Engineer: The target is a CENP-V/GFA domain-containing protein from an unclassified Hydrogenophaga, possibly just one domain of it: MTGRCHCGAVSLSAEINPARVFVCHCADCQVLTGSAFRVVAPVVPGSLQVQGNIKGYARTADSGAVRWQFFCPECGTPLYAGAQGGVGMATVRVGVLAERDQLRPTAQLWRRSAQPWVGSLGDVPACERQELLG

The starting binder is a nanobody, numbered sequentially along its chain: QVQLQESGGGLVQAGGSLRLSCAASGSTSSIFDTGWYRQAPGKEREFVAAIIYNGRTYYADSVKGRFTISRDNAKNTVYLQMNSLKPEDTAVYYCAVTLRDNPLEDYWGQGTQVTVSS

This is the structural model for those sequences.
């Protein structure tokens, strides 16, 4: 599967198992994503290839392990997380993958931290594009 | 919780061989993939090799044909056989694992030094 940041300065390819697509509802994932939850897929180890300049933000997990969040420094698009030097056991943000429509979530983490409205999005007034809703 | 202990590092002449071991303890049934990484002084940590849950193996281009990763499930141990060692392989070698049900966490050993002299 292939992906890129919004501006195109960074691209990536990876082997993805479509049976392993995760939604995480924890508070850190909400902040790191700027959204109600994060959607990620682990890569097959060693299969992640990245082209272009990336920037990392180091974060220490509760276990004491350091995990890096990698993003495009030009447009800010978050791309993947993992170890520094970054390719072995990475998780890719599903939204940057060209094949993202084929990657349905298969598991949820931290559901007790989920925003309560996530399960009822179908009840929210909607339009097909960005017209005003009446 | 998973704990990892590397062993088998040391000093070796160029062209020589070493075998690294990564012994896992604790919640070992939760382990999904196991990998080896290395970090030379002044450089970023880099991927070396991995063996995934179904036994498939992957290698960095710099080590293909020289290094072999293998697993002994009875001993909860993953090995890295390093042959035809070069001075450029000098680094601290770390093993790390990912978990089956939580891809957002991984566990790392404390590392073992490998030094290859010319």
């Amino acid at each position: 599967m292939t992906g890129r940041c919004h501006c195109g300065a960074v691209s990536l390819s990876a082997e993805i198992n479509p049976a392993r697509v995760f939604v995480c509802h924890c508070a850190d994932c909400q902040v790191l994503t700027g959204s109600a939850f994060r959607v990620v897929a682990p890569v097959v180890p060693g299969s992640l290839q990245v082209q272009g300049n990336i920037k990392g933000y180091a974060r220490t997990a509760d276990s004491g392990a350091v995990r890096w969040q990698f993003f495009c420094p030009e447009c800010g698009t978050p791309l993947y997380a993992g170890a520094q030097g970054g390719v072995g056991m990475a998780t890719v943000r599903v939204g940057v993958l060209a094949e993202r429509d084929q990657l349905r979530p298969t598991a949820q983490l931290w559901r007790r931290s989920a925003q309560p409205w996530v399960g009822s999005l179908g009840d929210v007034p909607a339009c097909e594009r960005q017209e005003l809703l009446g | 919780q998973v704990q990892l202990q590397e062993s088998g590092g040391g000093l070796v002449q160029a062209g020589g061989s070493l075998r690294l071991s990564c012994a896992a303890s604790g919640s070992t049934s939760s382990i999904f993939d196991t990998g080896w990484y290395r970090q030379a002084p002044g450089k970023e940590r880099e991927f070396v090799a991995a063996i995934i849950y179904n036994g498939r193996t992957y290698y960095a281009d710099s080590v293909k044909g020289r290094f072999t990763i293998s697993r002994d499930n009875a001993k909860n141990t993953v090995y890295l056989q390093m042959n035809s060692l070069k001075p450029e392989d000098t680094a601290v070698y770390y093993c790390a694992v990912t978990l089956r049900d939580n891809p957002l966490e991984d566990y790392w050993g404390q590392g073992t030094q490998v030094t290859v002299s010319s």

Where does it sit?

Analyst: Its CDR3 lies along target Arg20, Phe22, Pro42, Arg67 and Leu109. Its CDR2 and framework cover the target loops around Pro45 and Met89. All structures and binding effects here come from computation, not measurement.

Engineer: What does p.Phe32Leu + p.Ala96Ile do to the binder?

Analyst: It is predicted to impair binding. Leu32 in CDR1 still meets target Arg20, and Ile96 in CDR3 reaches further onto target Met89. However, binder Arg100 loses its backbone hydrogen bond to Arg20, and binder Pro103 leaves target Pro42. Those losses may outweigh the added contacts.

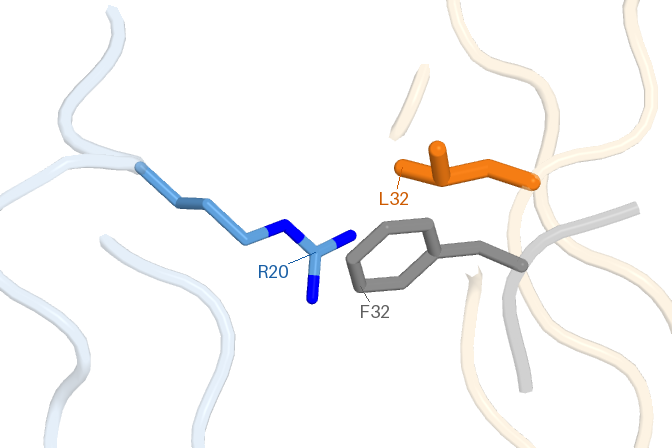
Position 32 in p.Phe32Leu beside target Arg20, with the old side chain gray, the new one orange and the target blue. Here and below, any dashes link polar atoms that lie close in one sampled model; the text counts only contacts that most of the models share.

Engineer: And p.Asp106Asn, in CDR3?

Analyst: Predicted binding is essentially unchanged, so the starting design remains the current lead. The neutral amide gives up a salt bridge with target Arg67 and only grazes target Met89. That charge pair seems dispensable in this setting.

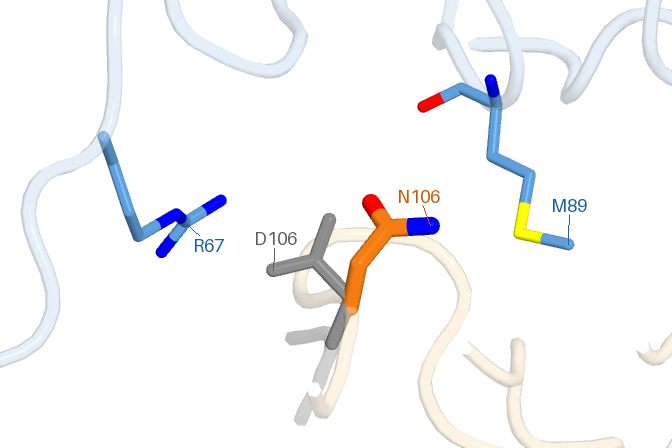
The p.Asp106Asn replacement with target Arg67 and Met89.

Engineer: How about p.Arg100Tyr + p.Asn102Ile?

Analyst: This CDR3 pair is expected to hurt. Tyr100 lacks the backbone hydrogen bond to target Arg20, and Ile102 finds no lasting partner. Binder Pro103 also trades target Pro42 for Leu109, which suggests the loop settles differently.

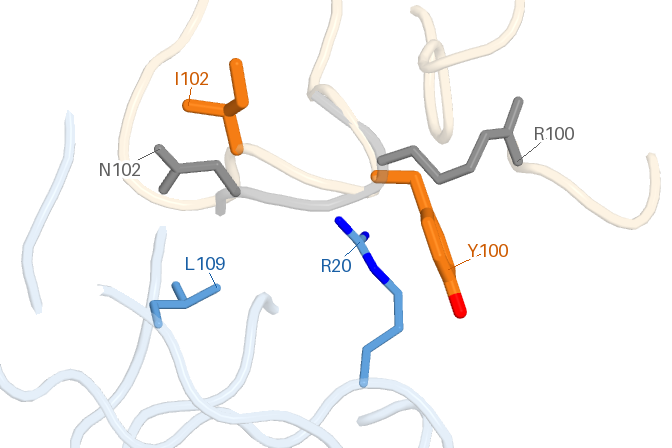
The p.Arg100Tyr + p.Asn102Ile variant with target Arg20 and Leu109.

Engineer: What comes of p.Leu104Gly + p.Asp106Ser?

Analyst: It is computed to be unfavorable. Binder Leu104 rests against target Cys24 and Leu109, and glycine has no side chain to fill that space. Ser106 exchanges the salt bridge to target Arg67 for contact with Met89. Since Asn106 loses that bridge harmlessly, I suspect the glycine more.

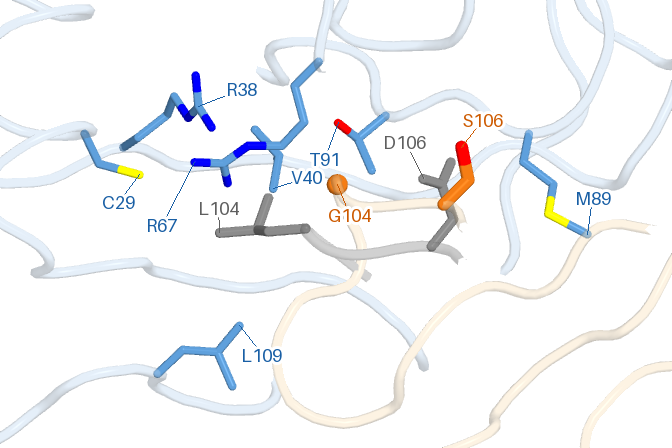
The p.Leu104Gly + p.Asp106Ser variant amid target Arg38, Val40, Arg67, Met89 and Leu109.

Engineer: What about p.Asp33Thr + p.Leu104Gln?

Analyst: The pair is predicted to improve binding and becomes the current lead. Gln104 leaves the leucine's contacts to hydrogen-bond with target Arg38 and lie against Val40. An amide on a short carbon chain plausibly suits that mixed polar and nonpolar patch. In CDR1, Thr33 only brushes target Pro45, which the aspartate contacted, and binder Arg56 loses its salt bridge to target Glu15. Neither replacement can take sole credit.

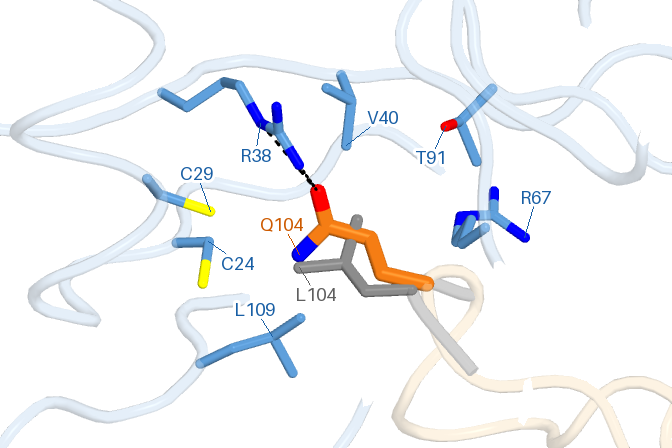
The p.Leu104Gln replacement with target Cys24, Arg38, Val40 and Leu109 among its neighbors.

Engineer: On that background, p.Thr98Asp?

Analyst: It is expected to help, and Asp98 joins the current lead. Both side chains at this CDR3 position touch target Met89, while binder Tyr37 loses its hydrogen bond to that residue's backbone and binder Ala96 loses contact with it. The contacts don't explain the gain.

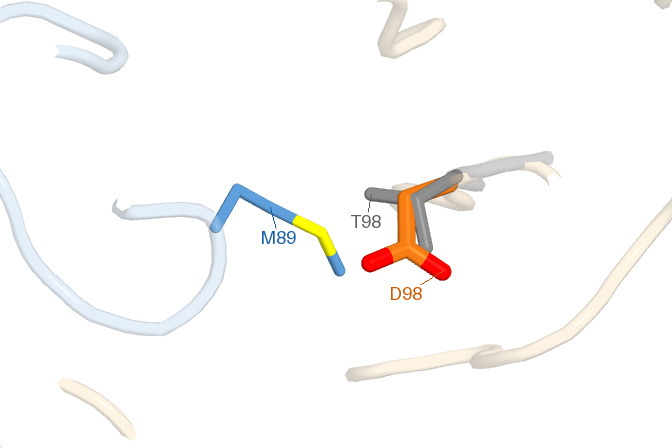
The p.Thr98Asp replacement beside target Met89.

Engineer: And p.Asp98Glu + p.Pro103Gly?

Analyst: That is predicted to impair binding severely. The longer Glu98 moves from target Met89 to Pro42 and forms a salt bridge with Arg20. But binder Pro103 nestles against target Phe22, Pro42 and Thr91, which glycine hardly reaches. Losing the ring probably costs both nonpolar contact and loop rigidity.

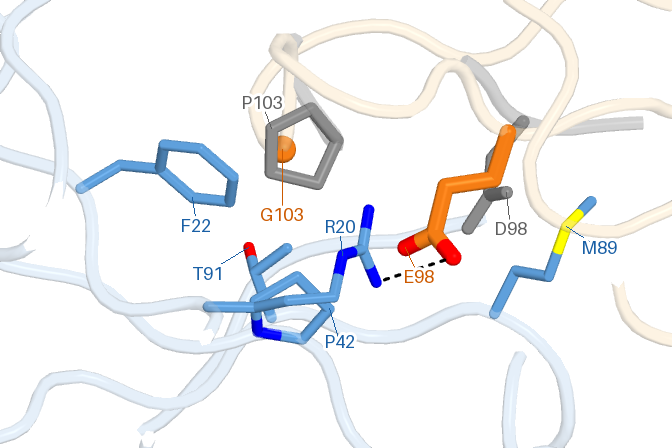
The p.Asp98Glu + p.Pro103Gly variant with target Arg20, Phe22, Pro42, Met89 and Thr91.

Engineer: How does p.Phe32Tyr + p.Pro103Ser fare?

Analyst: The computed effect is unfavorable. Tyr32 keeps the contact with target Arg20, but Ser103 retains only target Phe22 of the proline's partners, and binder Gln104 slips off target Val40. A small polar residue looks poorly matched to this largely nonpolar spot.

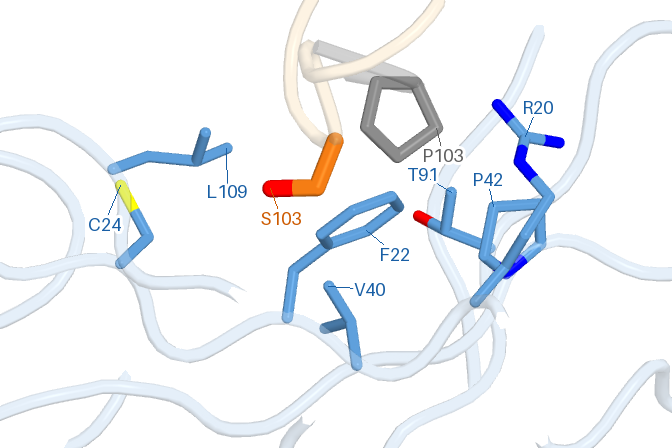
The p.Pro103Ser replacement near target Phe22, Val40, Pro42 and Thr91.

Engineer: In CDR2, p.Ala50Leu + p.Ile52Ala?

Analyst: This is expected to hurt badly. In the current lead, Ala50 sits against target Pro45 and Ile52 skims it. The variant has no reliable modelled placement, so crowding by leucine is only a guess.

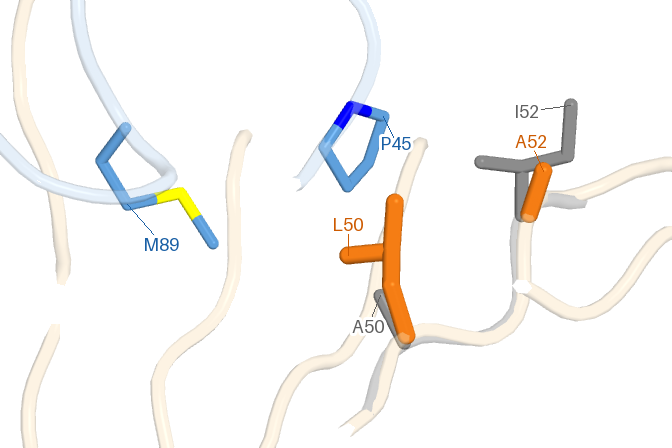
The p.Ala50Leu + p.Ile52Ala variant laid onto the earlier design's pose, with target Pro45 and Met89.

Engineer: What does p.Leu99Gly do?

Analyst: It is predicted to impair binding. The backbone at this CDR3 position hydrogen-bonds to target Arg20 with either residue, so the contacts offer no reason. Leucine may help hold the loop's shape, which glycine would loosen.

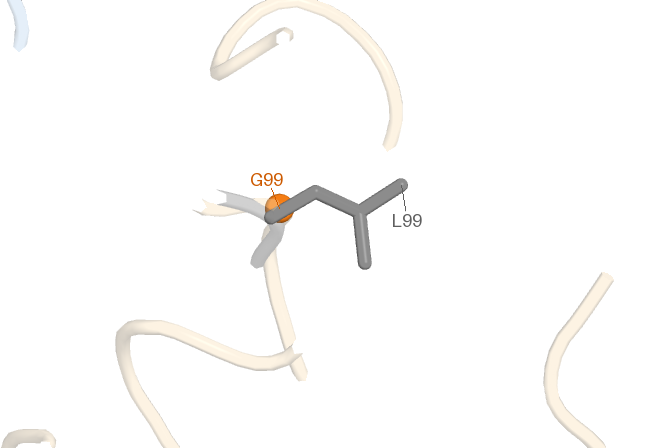
The p.Leu99Gly replacement, with no target residue close enough to be drawn.

Engineer: And p.Gly35Lys + p.Arg100Gln?

Analyst: It is computed to be strongly unfavorable, with no trustworthy arrangement of the complex. Binder Gly35 lies just at the edge of target Met89, and binder Arg100 bonds to target Arg20 through its backbone. A long, charged lysine may not fit at 35, but the two effects can't be separated.

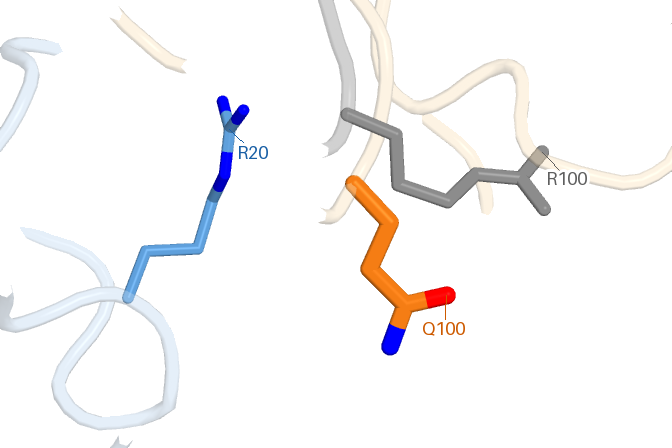
The p.Arg100Gln replacement with target Arg20.

Engineer: What about p.Phe32Leu + p.Leu99Phe?

Analyst: Binding is predicted to be greatly impaired. Leu32 makes only slight contact with target Arg20, although Phe99 keeps the backbone hydrogen bond there. Binder Pro103 loses target Thr91, and binder Asp106 loses target Met89. Both variants with Leu32 fall behind, so a flat ring may suit the arginine better, though each carries another change.

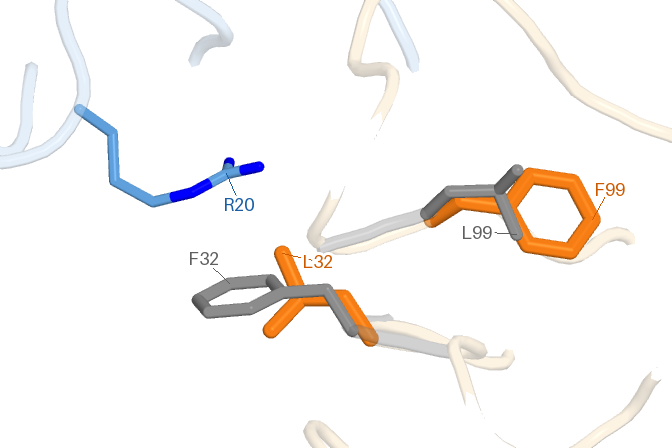
The p.Phe32Leu + p.Leu99Phe variant beside target Arg20.

Engineer: How about p.Arg100Trp + p.Pro103Trp?

Analyst: Expect it to hurt substantially, by the prediction. Trp100 loses the backbone bond to target Arg20, while Trp103 keeps target Phe22 but exchanges Pro42 and Thr91 for Ala107. The whole binder shifts, gaining bonds to target Glu15 but losing contacts at Met89 and Pro45. The large rings probably don't fit the original position.

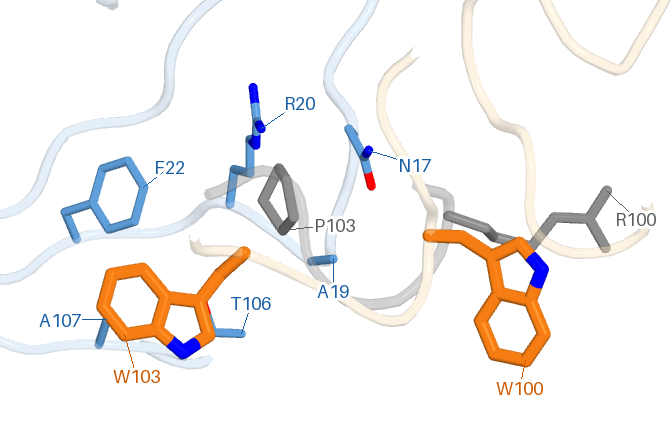
The p.Arg100Trp + p.Pro103Trp variant with the old binder laid onto the new pose, near target Asn17, Arg20, Phe22 and Ala107.

Engineer: And p.Phe32Tyr + p.Asp101Gln?

Analyst: This is computed to be favorable, and both enter the current lead. Tyr32 lies against target Arg20 as phenylalanine does, and Gln101 in CDR3, like the aspartate, is only marginally near target Phe22 and Leu109. The contacts don't reveal whether the added hydroxyl or the removed charge matters. It does suggest that serine was the liability in the earlier Tyr32 variant.

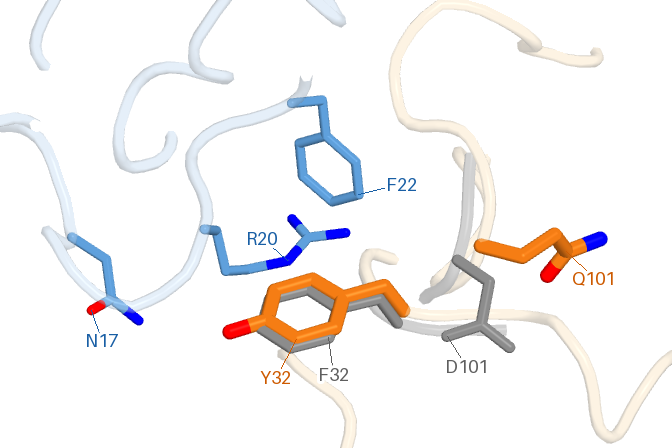
The p.Phe32Tyr + p.Asp101Gln variant with target Asn17, Arg20 and Phe22.

Engineer: What comes of p.Ala50Leu + p.Asp98Ser?

Analyst: It is predicted to impair binding sharply. Ser98 keeps target Met89, and Leu50 adds target Gly88 to its Pro45 contact. Yet in the binder framework, Tyr37 loses target Val87 and Gly88, and Phe47 loses Pro45. Leucine may wedge the surfaces apart, which would fit both Leu50 variants, although Ser98 also undoes an earlier gain.

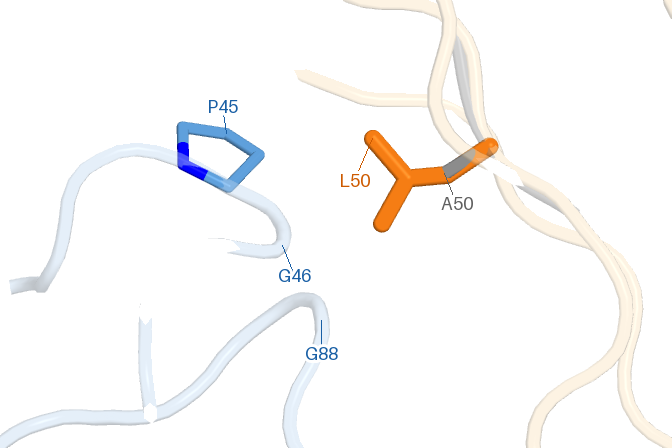
The p.Ala50Leu replacement with the old binder laid onto the new pose, beside target Pro45, Gly46 and Gly88.

Engineer: And p.Tyr58Trp + p.Arg100Tyr?

Analyst: The computed result is highly unfavorable. Trp58 in CDR2 still covers target Val44 and Pro45, and Tyr100 keeps the backbone bond to target Arg20. Binder Tyr37 loses target Val87 and binder Tyr107 gains target Ser63, which hardly explains so large a drop.

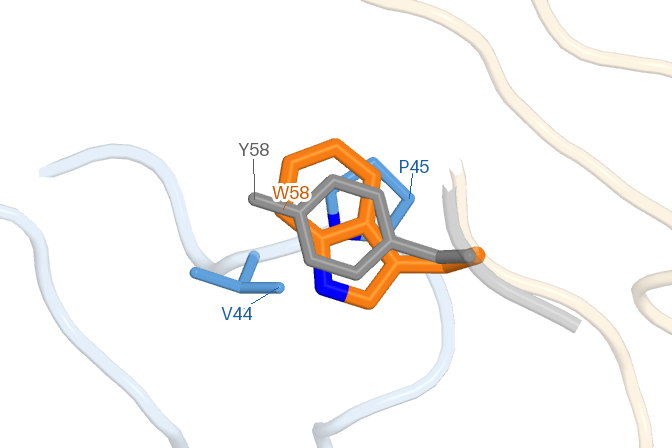
The p.Tyr58Trp replacement against target Val44 and Pro45.

Engineer: What about p.Ile52Tyr + p.Asp106Ile?

Analyst: It is expected to hurt a great deal. Tyr52 makes fuller contact with target Pro45, while Ile106 keeps target Met89 but loses the salt bridge to Arg67. The framework contacts rearrange too. Given the tolerated Asn106, the trouble may be a nonpolar group beside the arginine, or the tyrosine's bulk, more than the missing charge.

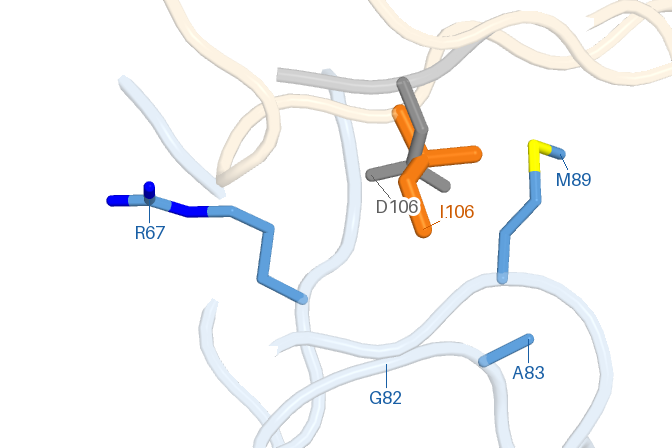
The p.Asp106Ile replacement with target Arg67, Gly82, Ala83 and Met89.

Engineer: And p.Tyr32Phe + p.Tyr58Phe?

Analyst: Removing both hydroxyls is predicted to impair binding. Phe32 still meets target Arg20, and Phe58 still covers target Val44 and Pro45. At least one hydroxyl seems useful, but the contacts don't show which or why.

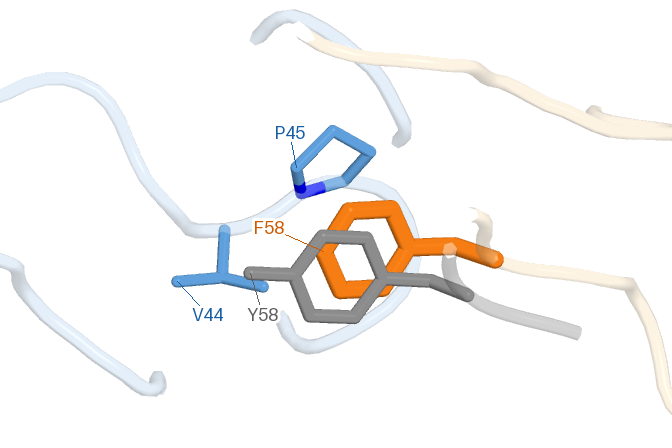
The p.Tyr58Phe replacement beside target Val44 and Pro45.

Engineer: Which design comes out best overall?

Analyst: The one carrying p.Phe32Tyr + p.Asp33Thr + p.Thr98Asp + p.Asp101Gln + p.Leu104Gln. It is predicted to bind far better than the start, with a confidently modelled interface: QVQLQESGGGLVQAGGSLRLSCAASGSTSSIYTTGWYRQAPGKEREFVAAIIYNGRTYYADSVKGRFTISRDNAKNTVYLQMNSLKPEDTAVYYCAVDLRQNPQEDYWGQGTQVTVSS

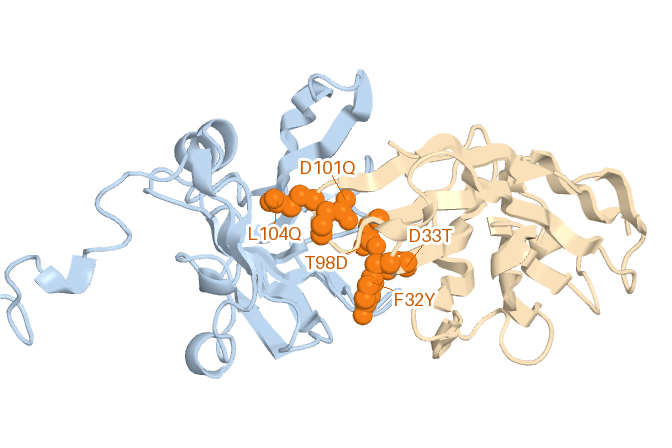
The whole final complex, with the target pale blue, the binder pale orange and the side chains that differ from the start as orange spheres.

Engineer: So what does this target want from a binder?

Analyst: The predictions favor a CDR3 with Pro103 against target Phe22, Pro42 and Thr91, and a polar Gln104 reaching target Arg38 and Val40. Binder Leu99 and Arg100 bond to target Arg20 through their backbones, with an aromatic Tyr32 alongside. Around target Met89, they favor binder Thr33, Tyr37 and Asp98, with aspartate or perhaps asparagine at 106 near target Arg67. Target Pro45 is best met by a small Ala50, flanked by binder Phe47 and Tyr58.

They disfavor glycine at binder positions 99, 103 and 104, added bulk at 35 and 50, and replacing Arg100 or Pro103. Most of that evidence comes from paired replacements, so individual assignments are tentative. An extra contact or salt bridge does not by itself bring a predicted gain, especially when existing contacts are lost.